# Shaping a nanobody against acyl carrier protein

The target is a bacterial acyl carrier protein.

Target sequence: METLDIIKDILNDKLDIEPEKVTEETTFEDLEIDSLDQVELICELEDRLGIDFGEPEDLKTVGDVIAYTATLK

Starting nanobody, numbered sequentially rather than by an antibody scheme: DVQLVESGGGLVQPGGSLRLSCAASGFTVSTTGMGWFRQAPGKEREFIGSILGASGGTFYAVSEKGRFTISRDNSKNTLYLQMNSLRPEDTAVYYCAAVDYGDDGEFGYWGQGTLVTVSS

Predicted structure:
Amino acid sequence: METLDIIKDILNDKLDIEPEKVTEETTFEDLEIDSLDQVELICELEDRLGIDFGEPEDLKTVGDVIAYTATLK
Amino acid sequence: DVQLVESGGGLVQPGGSLRLSCAASGFTVSTTGMGWFRQAPGKEREFIGSILGASGGTFYAVSEKGRFTISRDNSKNTLYLQMNSLRPEDTAVYYCAAVDYGDDGEFGYWGQGTLVTVSS
């Protein structure tokens, strides 16, 4: 399962965001999600991927999250 | 077609500096996560550092400790690795890589490598 598809799934399931609104270029600001929502996304993504994100910074877009996961693998 | 071509390797004396280039085609460097790796003879490939796409945030392996700097020139669609204070143990083939967003979000595109030899 592609990491983007997992992110879309989490955003739809937890935050009621339509999957078709989400691409690698989508910013968290565009989605109007707050810092608590971002933490929930990261925690769920950690669980599904089996990796530890630590405390990432400089993550502005969905693509940045995907690239950060690539760095950790 | 995605293509990565490294260049700038060569022979350099200990303590010297070298800048490697990775010319990219088939995608835009400024929006793509990319990284630098190296492989010394008889060793496993080693992560050096990476740069995120849109944000441009950089991450480095602890062992490199400020000697190496990743940058990019978006007008030339090129990634760079600036290496300073080079040591014989930095001798390796250096590879650039790009994230394949359609393949589990891993580094899926690789260049052919450029050889760096650090010797007196």

Every structure and every change in binding here is a computed prediction, unconfirmed by measurement.

## The CDR2 and CDR3 loops

Would you expect the A54Y variant to keep, gain or lose binding? It is predicted to gain. In the binder's CDR2, A54 offers only a backbone hydrogen bond to target D64. Tyrosine preserves that bond and lays its ring against target T27, K60 and T61, probably covering surface that a methyl group cannot reach. This variant becomes the parent, the best design so far, on which further replacements are made.

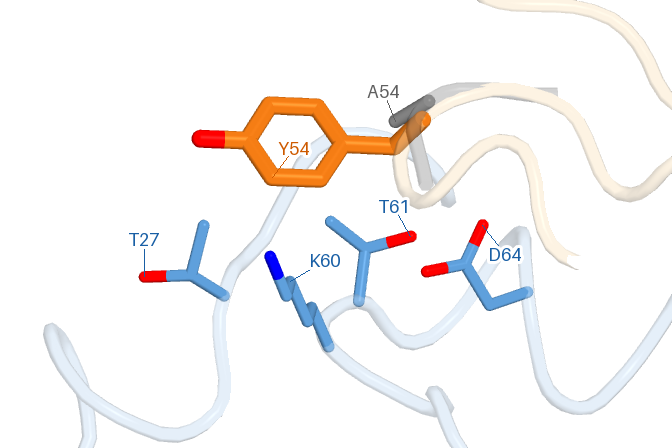
A54Y beside target T27, K60, T61 and D64, with the old side chain gray, the new one orange and target residues blue. Throughout, dashed lines are the polar contacts of just the one model drawn; the text follows the consensus of the predictions, so the two can differ.

We need a binder at least as good as the parent, so does S55D with Y101F clear that bar? No, it is predicted to fall far short. In the parent, S55 hydrogen-bonds to the backbone of target D58, rests against D58 and K60, and bonds to D64 through its own backbone. The binder's Y101, in CDR3, lies against target E24, G63 and I66.

The variant cannot be placed reliably on the target. Aspartate may be repelled by its acidic neighbours, or the tyrosine hydroxyl may be missed, but we cannot separate the two effects.

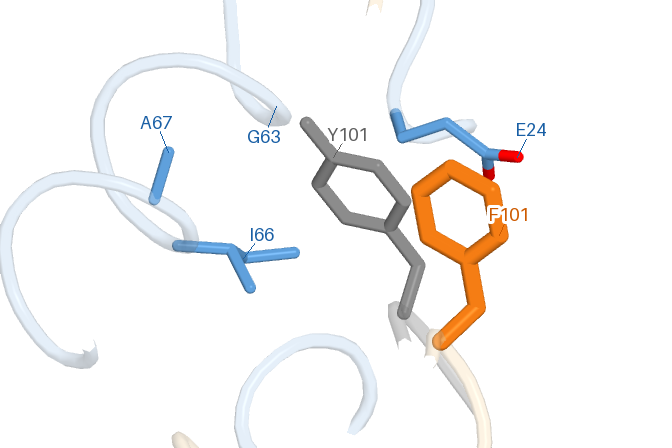
Y101F laid onto the parent's pose, near target E24, G63, I66 and A67.

Does Y101W give better affinity than the parent has? No, predicted affinity is much poorer. Where tyrosine fits against target E24, G63 and I66, tryptophan leaves us without a trustworthy bound arrangement. Glycine lets a ring come very close to a helix, and the larger indole may not suit so close a fit. Y101 stays.

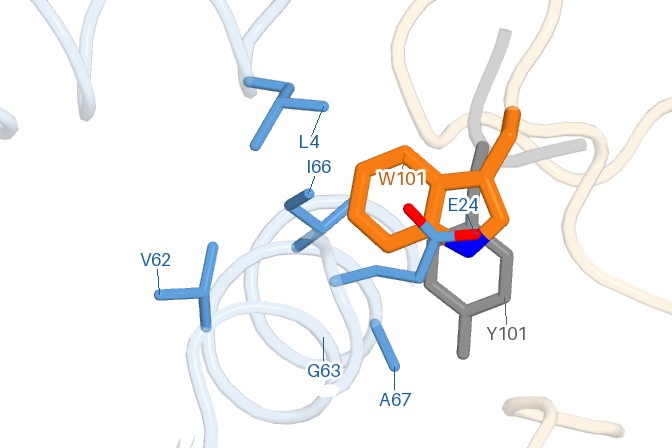
Y101W laid onto the parent's pose, among target L4, E24, V62, G63, I66 and A67.

Do G102H and D103G together compromise recognition of the target? No, modelled recognition improves. In the parent's CDR3, G102 has no lasting contact and D103 only grazes target E2. Now H102 brushes target E2, L4 and E24, while G103 makes a backbone-to-backbone hydrogen bond with target T3.

Glycine may let the loop bend into that bond, and removing a negative charge near target E2 could help too. Neither replacement can claim the gain alone, and both enter the parent.

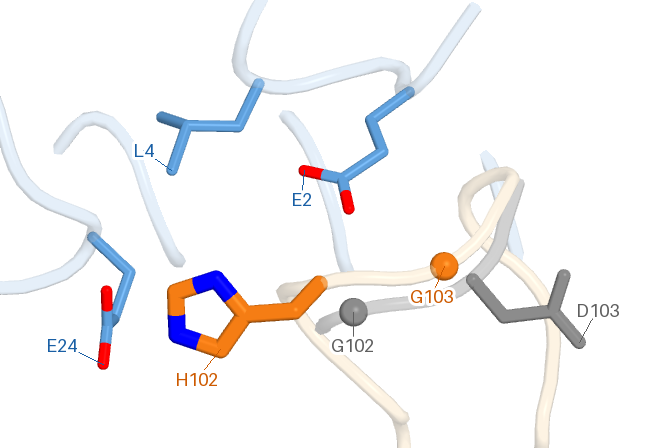
G102H and D103G beside target E2, L4 and E24.

## Around the target's C-terminal helix

Can a variant carrying L52T and S55R out-bind the parent? No, it is predicted to bind far more weakly. In the parent's CDR2, L52 covers target A67 and Y68, while S55 hydrogen-bonds to target D58 and D64. The variant has no dependable pose. Threonine offers less hydrophobic surface, and arginine may be too long despite its complementary charge, so either could be responsible. Both are dropped.

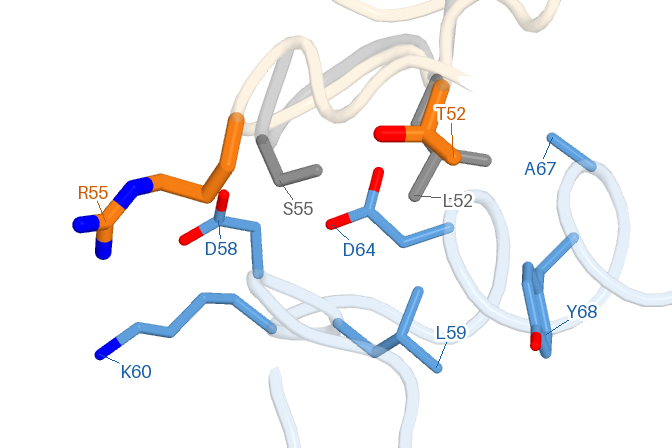
S55R and L52T with target D58, L59, K60, D64, A67 and Y68.

Should S50K keep, gain or lose binding? A large loss is expected. The binder's S50, in CDR2, hydrogen-bonds to target T71, whereas lysine yields no convincing complex. A hydroxyl on a short side chain works at close range, and a long, charged replacement probably finds too little room. The parent keeps serine.

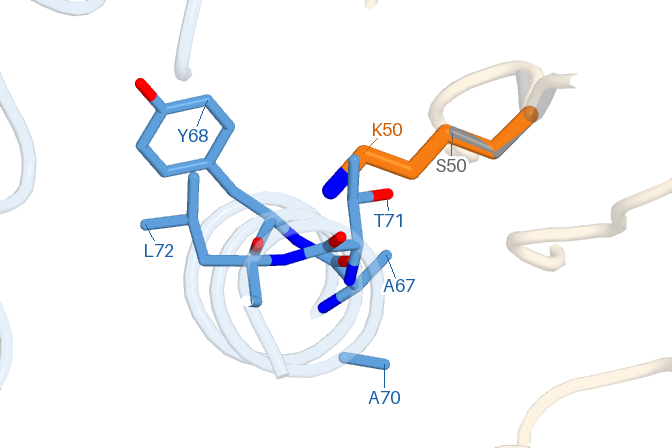
S50K laid onto the parent's pose, near target A67, Y68, A70, T71 and L72.

Is the G33V variant at least as good as the parent? No, it falls well below it in the prediction. G33, in the binder's CDR1, only just reaches target A67, and with valine the binding mode becomes uncertain. Perhaps glycine's contribution is the space it leaves for the helix: a faint contact need not mean there is a cavity to fill.

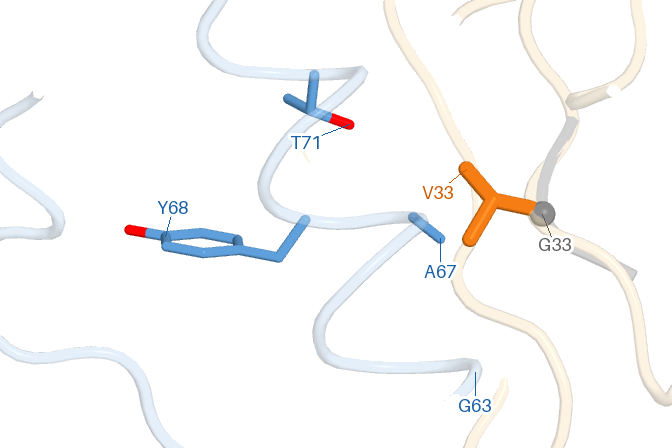
G33V laid onto the parent's pose, near target G63, A67, Y68 and T71.

Does F107Y improve on the parent's affinity? No, computed affinity is about equal. At this CDR3 position, either ring rests against target A70. The added hydroxyl appears to be tolerated without finding a partner, and the parent retains phenylalanine.

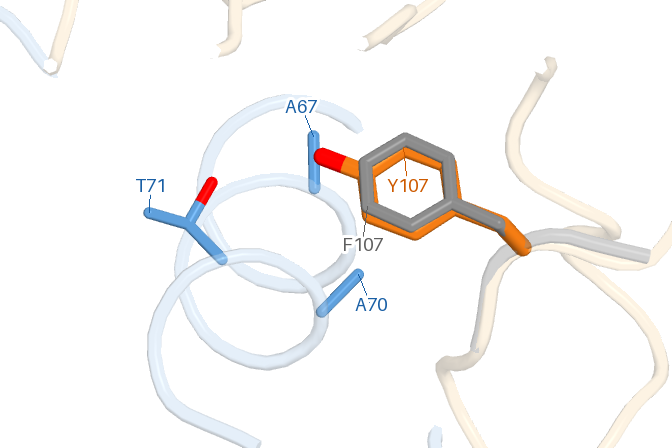
F107Y beside target A67, A70 and T71.

Does S55H compromise recognition? Yes, and the predicted damage is severe. The parent's serine bonds to the backbone of target D58, with its own backbone bonded to D64, but the histidine variant has no reliable placement. Here position 55 changes alone, so we can assign it the loss. A need for a small, neutral hydrogen-bond donor would also fit the aspartate and arginine variants. S55 stays.

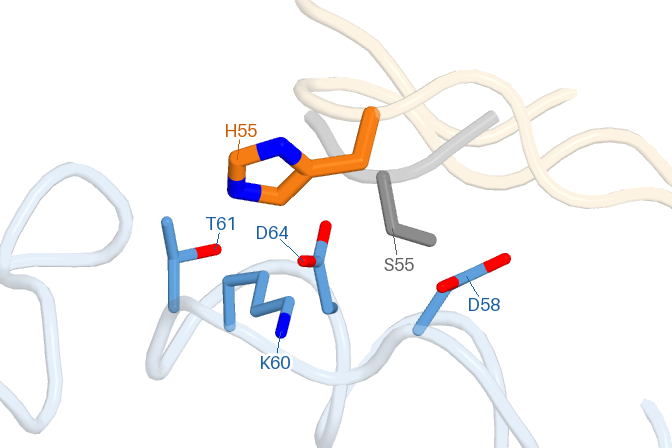
S55H among target D58, K60, T61 and D64.

## Charged residues around the rim

Can H102R out-bind the parent? No, the prediction is a tie. The binder's histidine lightly touches target E2, L4 and E24, while arginine merely skims E2. You might expect a salt bridge among those glutamates, but none appears, suggesting that nearby opposite charges are not enough. Histidine remains.

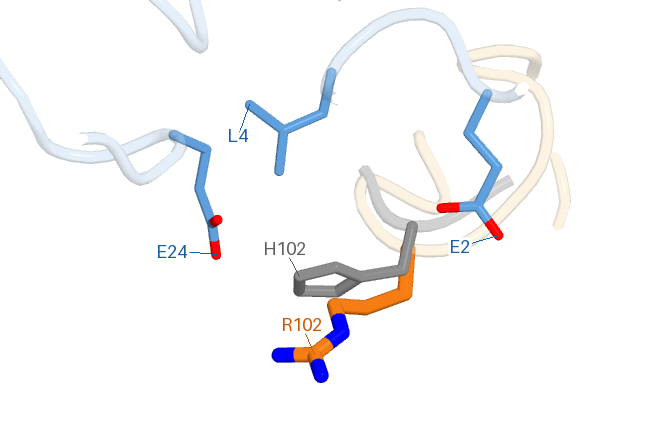
H102R near target E2, L4 and E24.

Is E106Y likely to keep, gain or lose binding? It is predicted to lose. Both glutamate and tyrosine at this CDR3 position lie against target K73, so the contacts do not explain the difference. Lost charge attraction is one possibility, since E106 forms a salt bridge with that lysine in the starting design. The replacement is set aside.

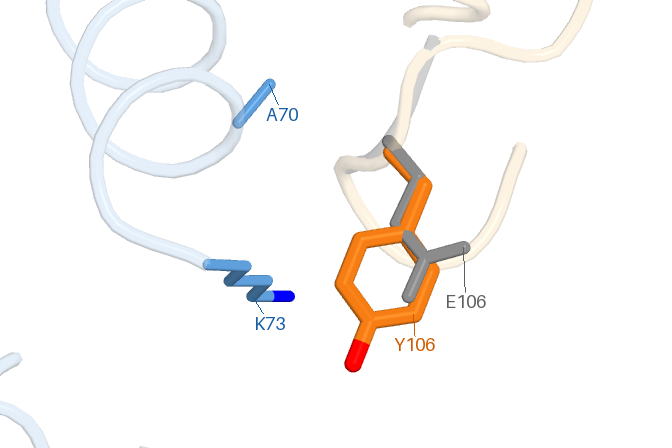
E106Y beside target A70 and K73.

If the parent sets the bar, does Y54N clear it? No, its modelled binding falls short. Asparagine preserves the backbone bond to target D64 and the contact with T61, but gives up tyrosine's contact with K60. The binder's L52 newly meets target D64, apparently without compensating. Tyrosine stays, and its advantage over both alanine and asparagine suggests that a broad ring suits this patch.

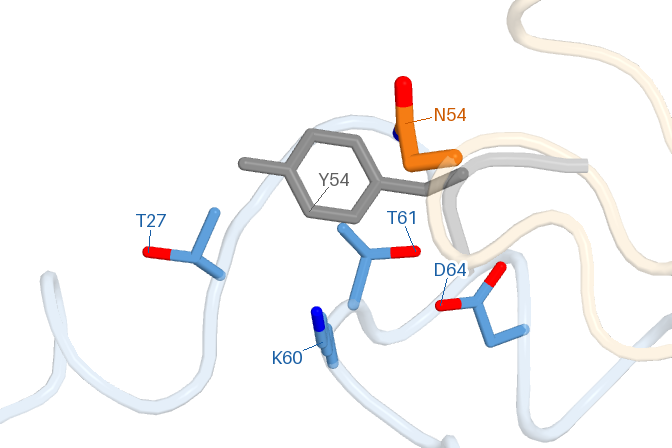
Y54N with target T27, K60, T61 and D64.

## CDR3 and the two ends of the target chain

Does D104G bring better affinity than the parent's? No, predicted affinity is much the same. The binder's D104 uses its backbone to hydrogen-bond with target T3 and K73, and glycine retains the bond to T3. The carboxylate and the bond to K73 therefore seem dispensable in this setting, though the parent keeps aspartate.

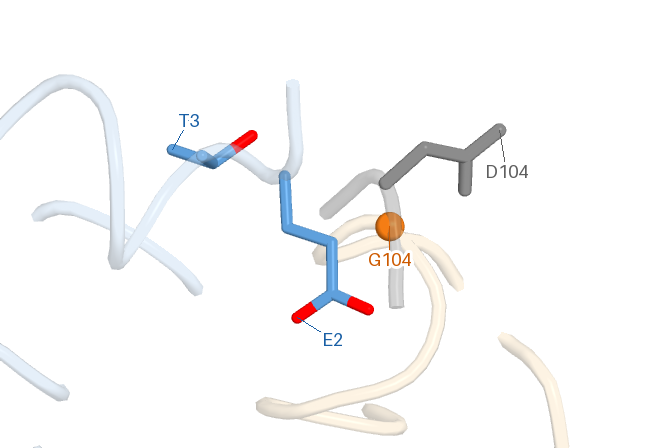
D104G near target E2 and T3.

Does F107L impair recognition of the target? Yes, computed recognition suffers greatly. Leucine still meets target A70, as phenylalanine does, but contacts change elsewhere. Target T71 loses its hydrogen bond from binder S50 and its packing with binder F59, while binder L52 and F59 pick up target D64 and P56, respectively.

Since tyrosine is tolerated here, an aromatic ring may help hold the whole binding face in position. F107 is retained.

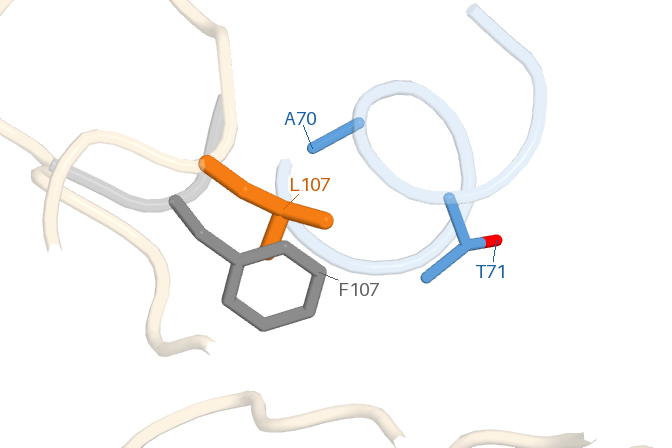
F107L beside target A70 and T71.

Can G105A out-bind the parent? Yes, and by a wide predicted margin. The binder's G105 already shares a backbone-to-backbone hydrogen bond with target A70. Alanine keeps it and adds packing against target T3 and T69, although binder E106 loses contact with target K73. The methyl group probably fills a small gap and may also steady the loop. This variant becomes the parent.

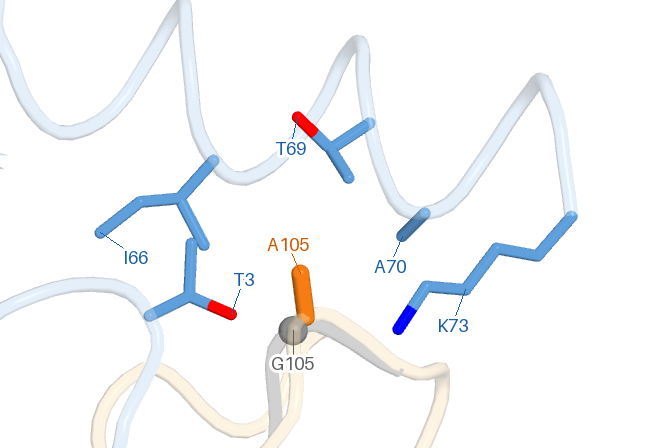
G105A among target T3, I66, T69, A70 and K73.

What would you expect of G103L: binding kept, gained or lost? The prediction is a loss. The binder's glycine bonds to the backbone of target T3, whereas leucine only brushes E2 and T3. Binder D104 gains a hydrogen bond to target T3 and a salt bridge with K73, but binder A105 loses its backbone bond to target A70. The loop seems to rearrange, with new contacts that do not repay the lost ones, so glycine stays.

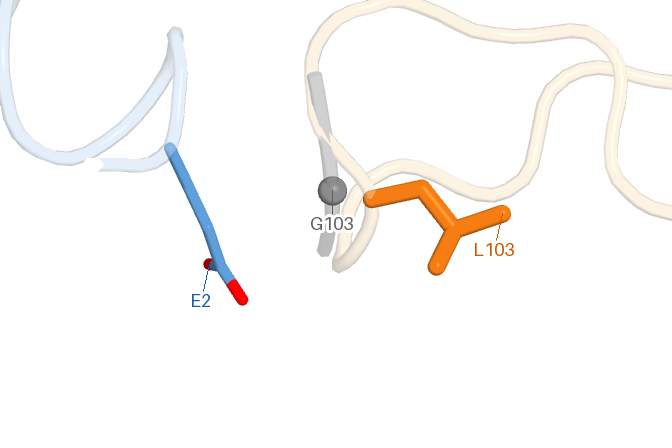
G103L beside target E2.

## The whole interface

The best design carries A54Y, G102H, D103G and G105A. It is predicted to bind far better than the starting nanobody, and its interface is modelled with confidence.

Final sequence: DVQLVESGGGLVQPGGSLRLSCAASGFTVSTTGMGWFRQAPGKEREFIGSILGYSGGTFYAVSEKGRFTISRDNSKNTLYLQMNSLRPEDTAVYYCAAVDYHGDAEFGYWGQGTLVTVSS

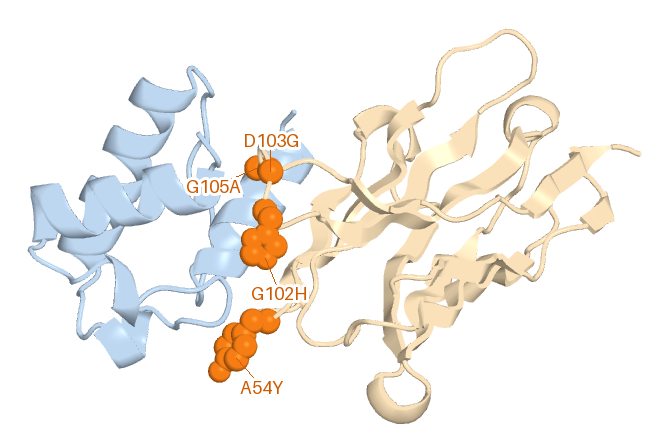
The final complex, with the target pale blue, the binder pale orange and side chains that differ from the start as orange spheres.

What, then, does this target want from a binder? Along its C-terminal helix, the predictions favor hydrophobic cover: binder L52 and V99 on target A67, binder L52 and F59 on target Y68, and binder F47 and F59 on target T71. They favor tyrosine at binder position 54 against target K60 and T61, tyrosine at 101 against target E24, G63 and I66, and phenylalanine or tyrosine at 107 against target A70.

Between those larger side chains, they favor small residues. Binder S50 hydrogen-bonds to target T71, and binder S55 to target D58 and D64. In CDR3, glycine at 103 and alanine at 105 pair their backbones with target T3 and A70, with alanine adding close packing. Binder positions 102 and 104 appear more forgiving, while 106 prefers glutamate to tyrosine.

The predictions argue against adding bulk at binder positions 33, 50, 55 and 103, enlarging the ring at 101, or removing the ring at 54 or 107. Added size is favored where it brings new packing and leaves the existing backbone hydrogen bonds intact.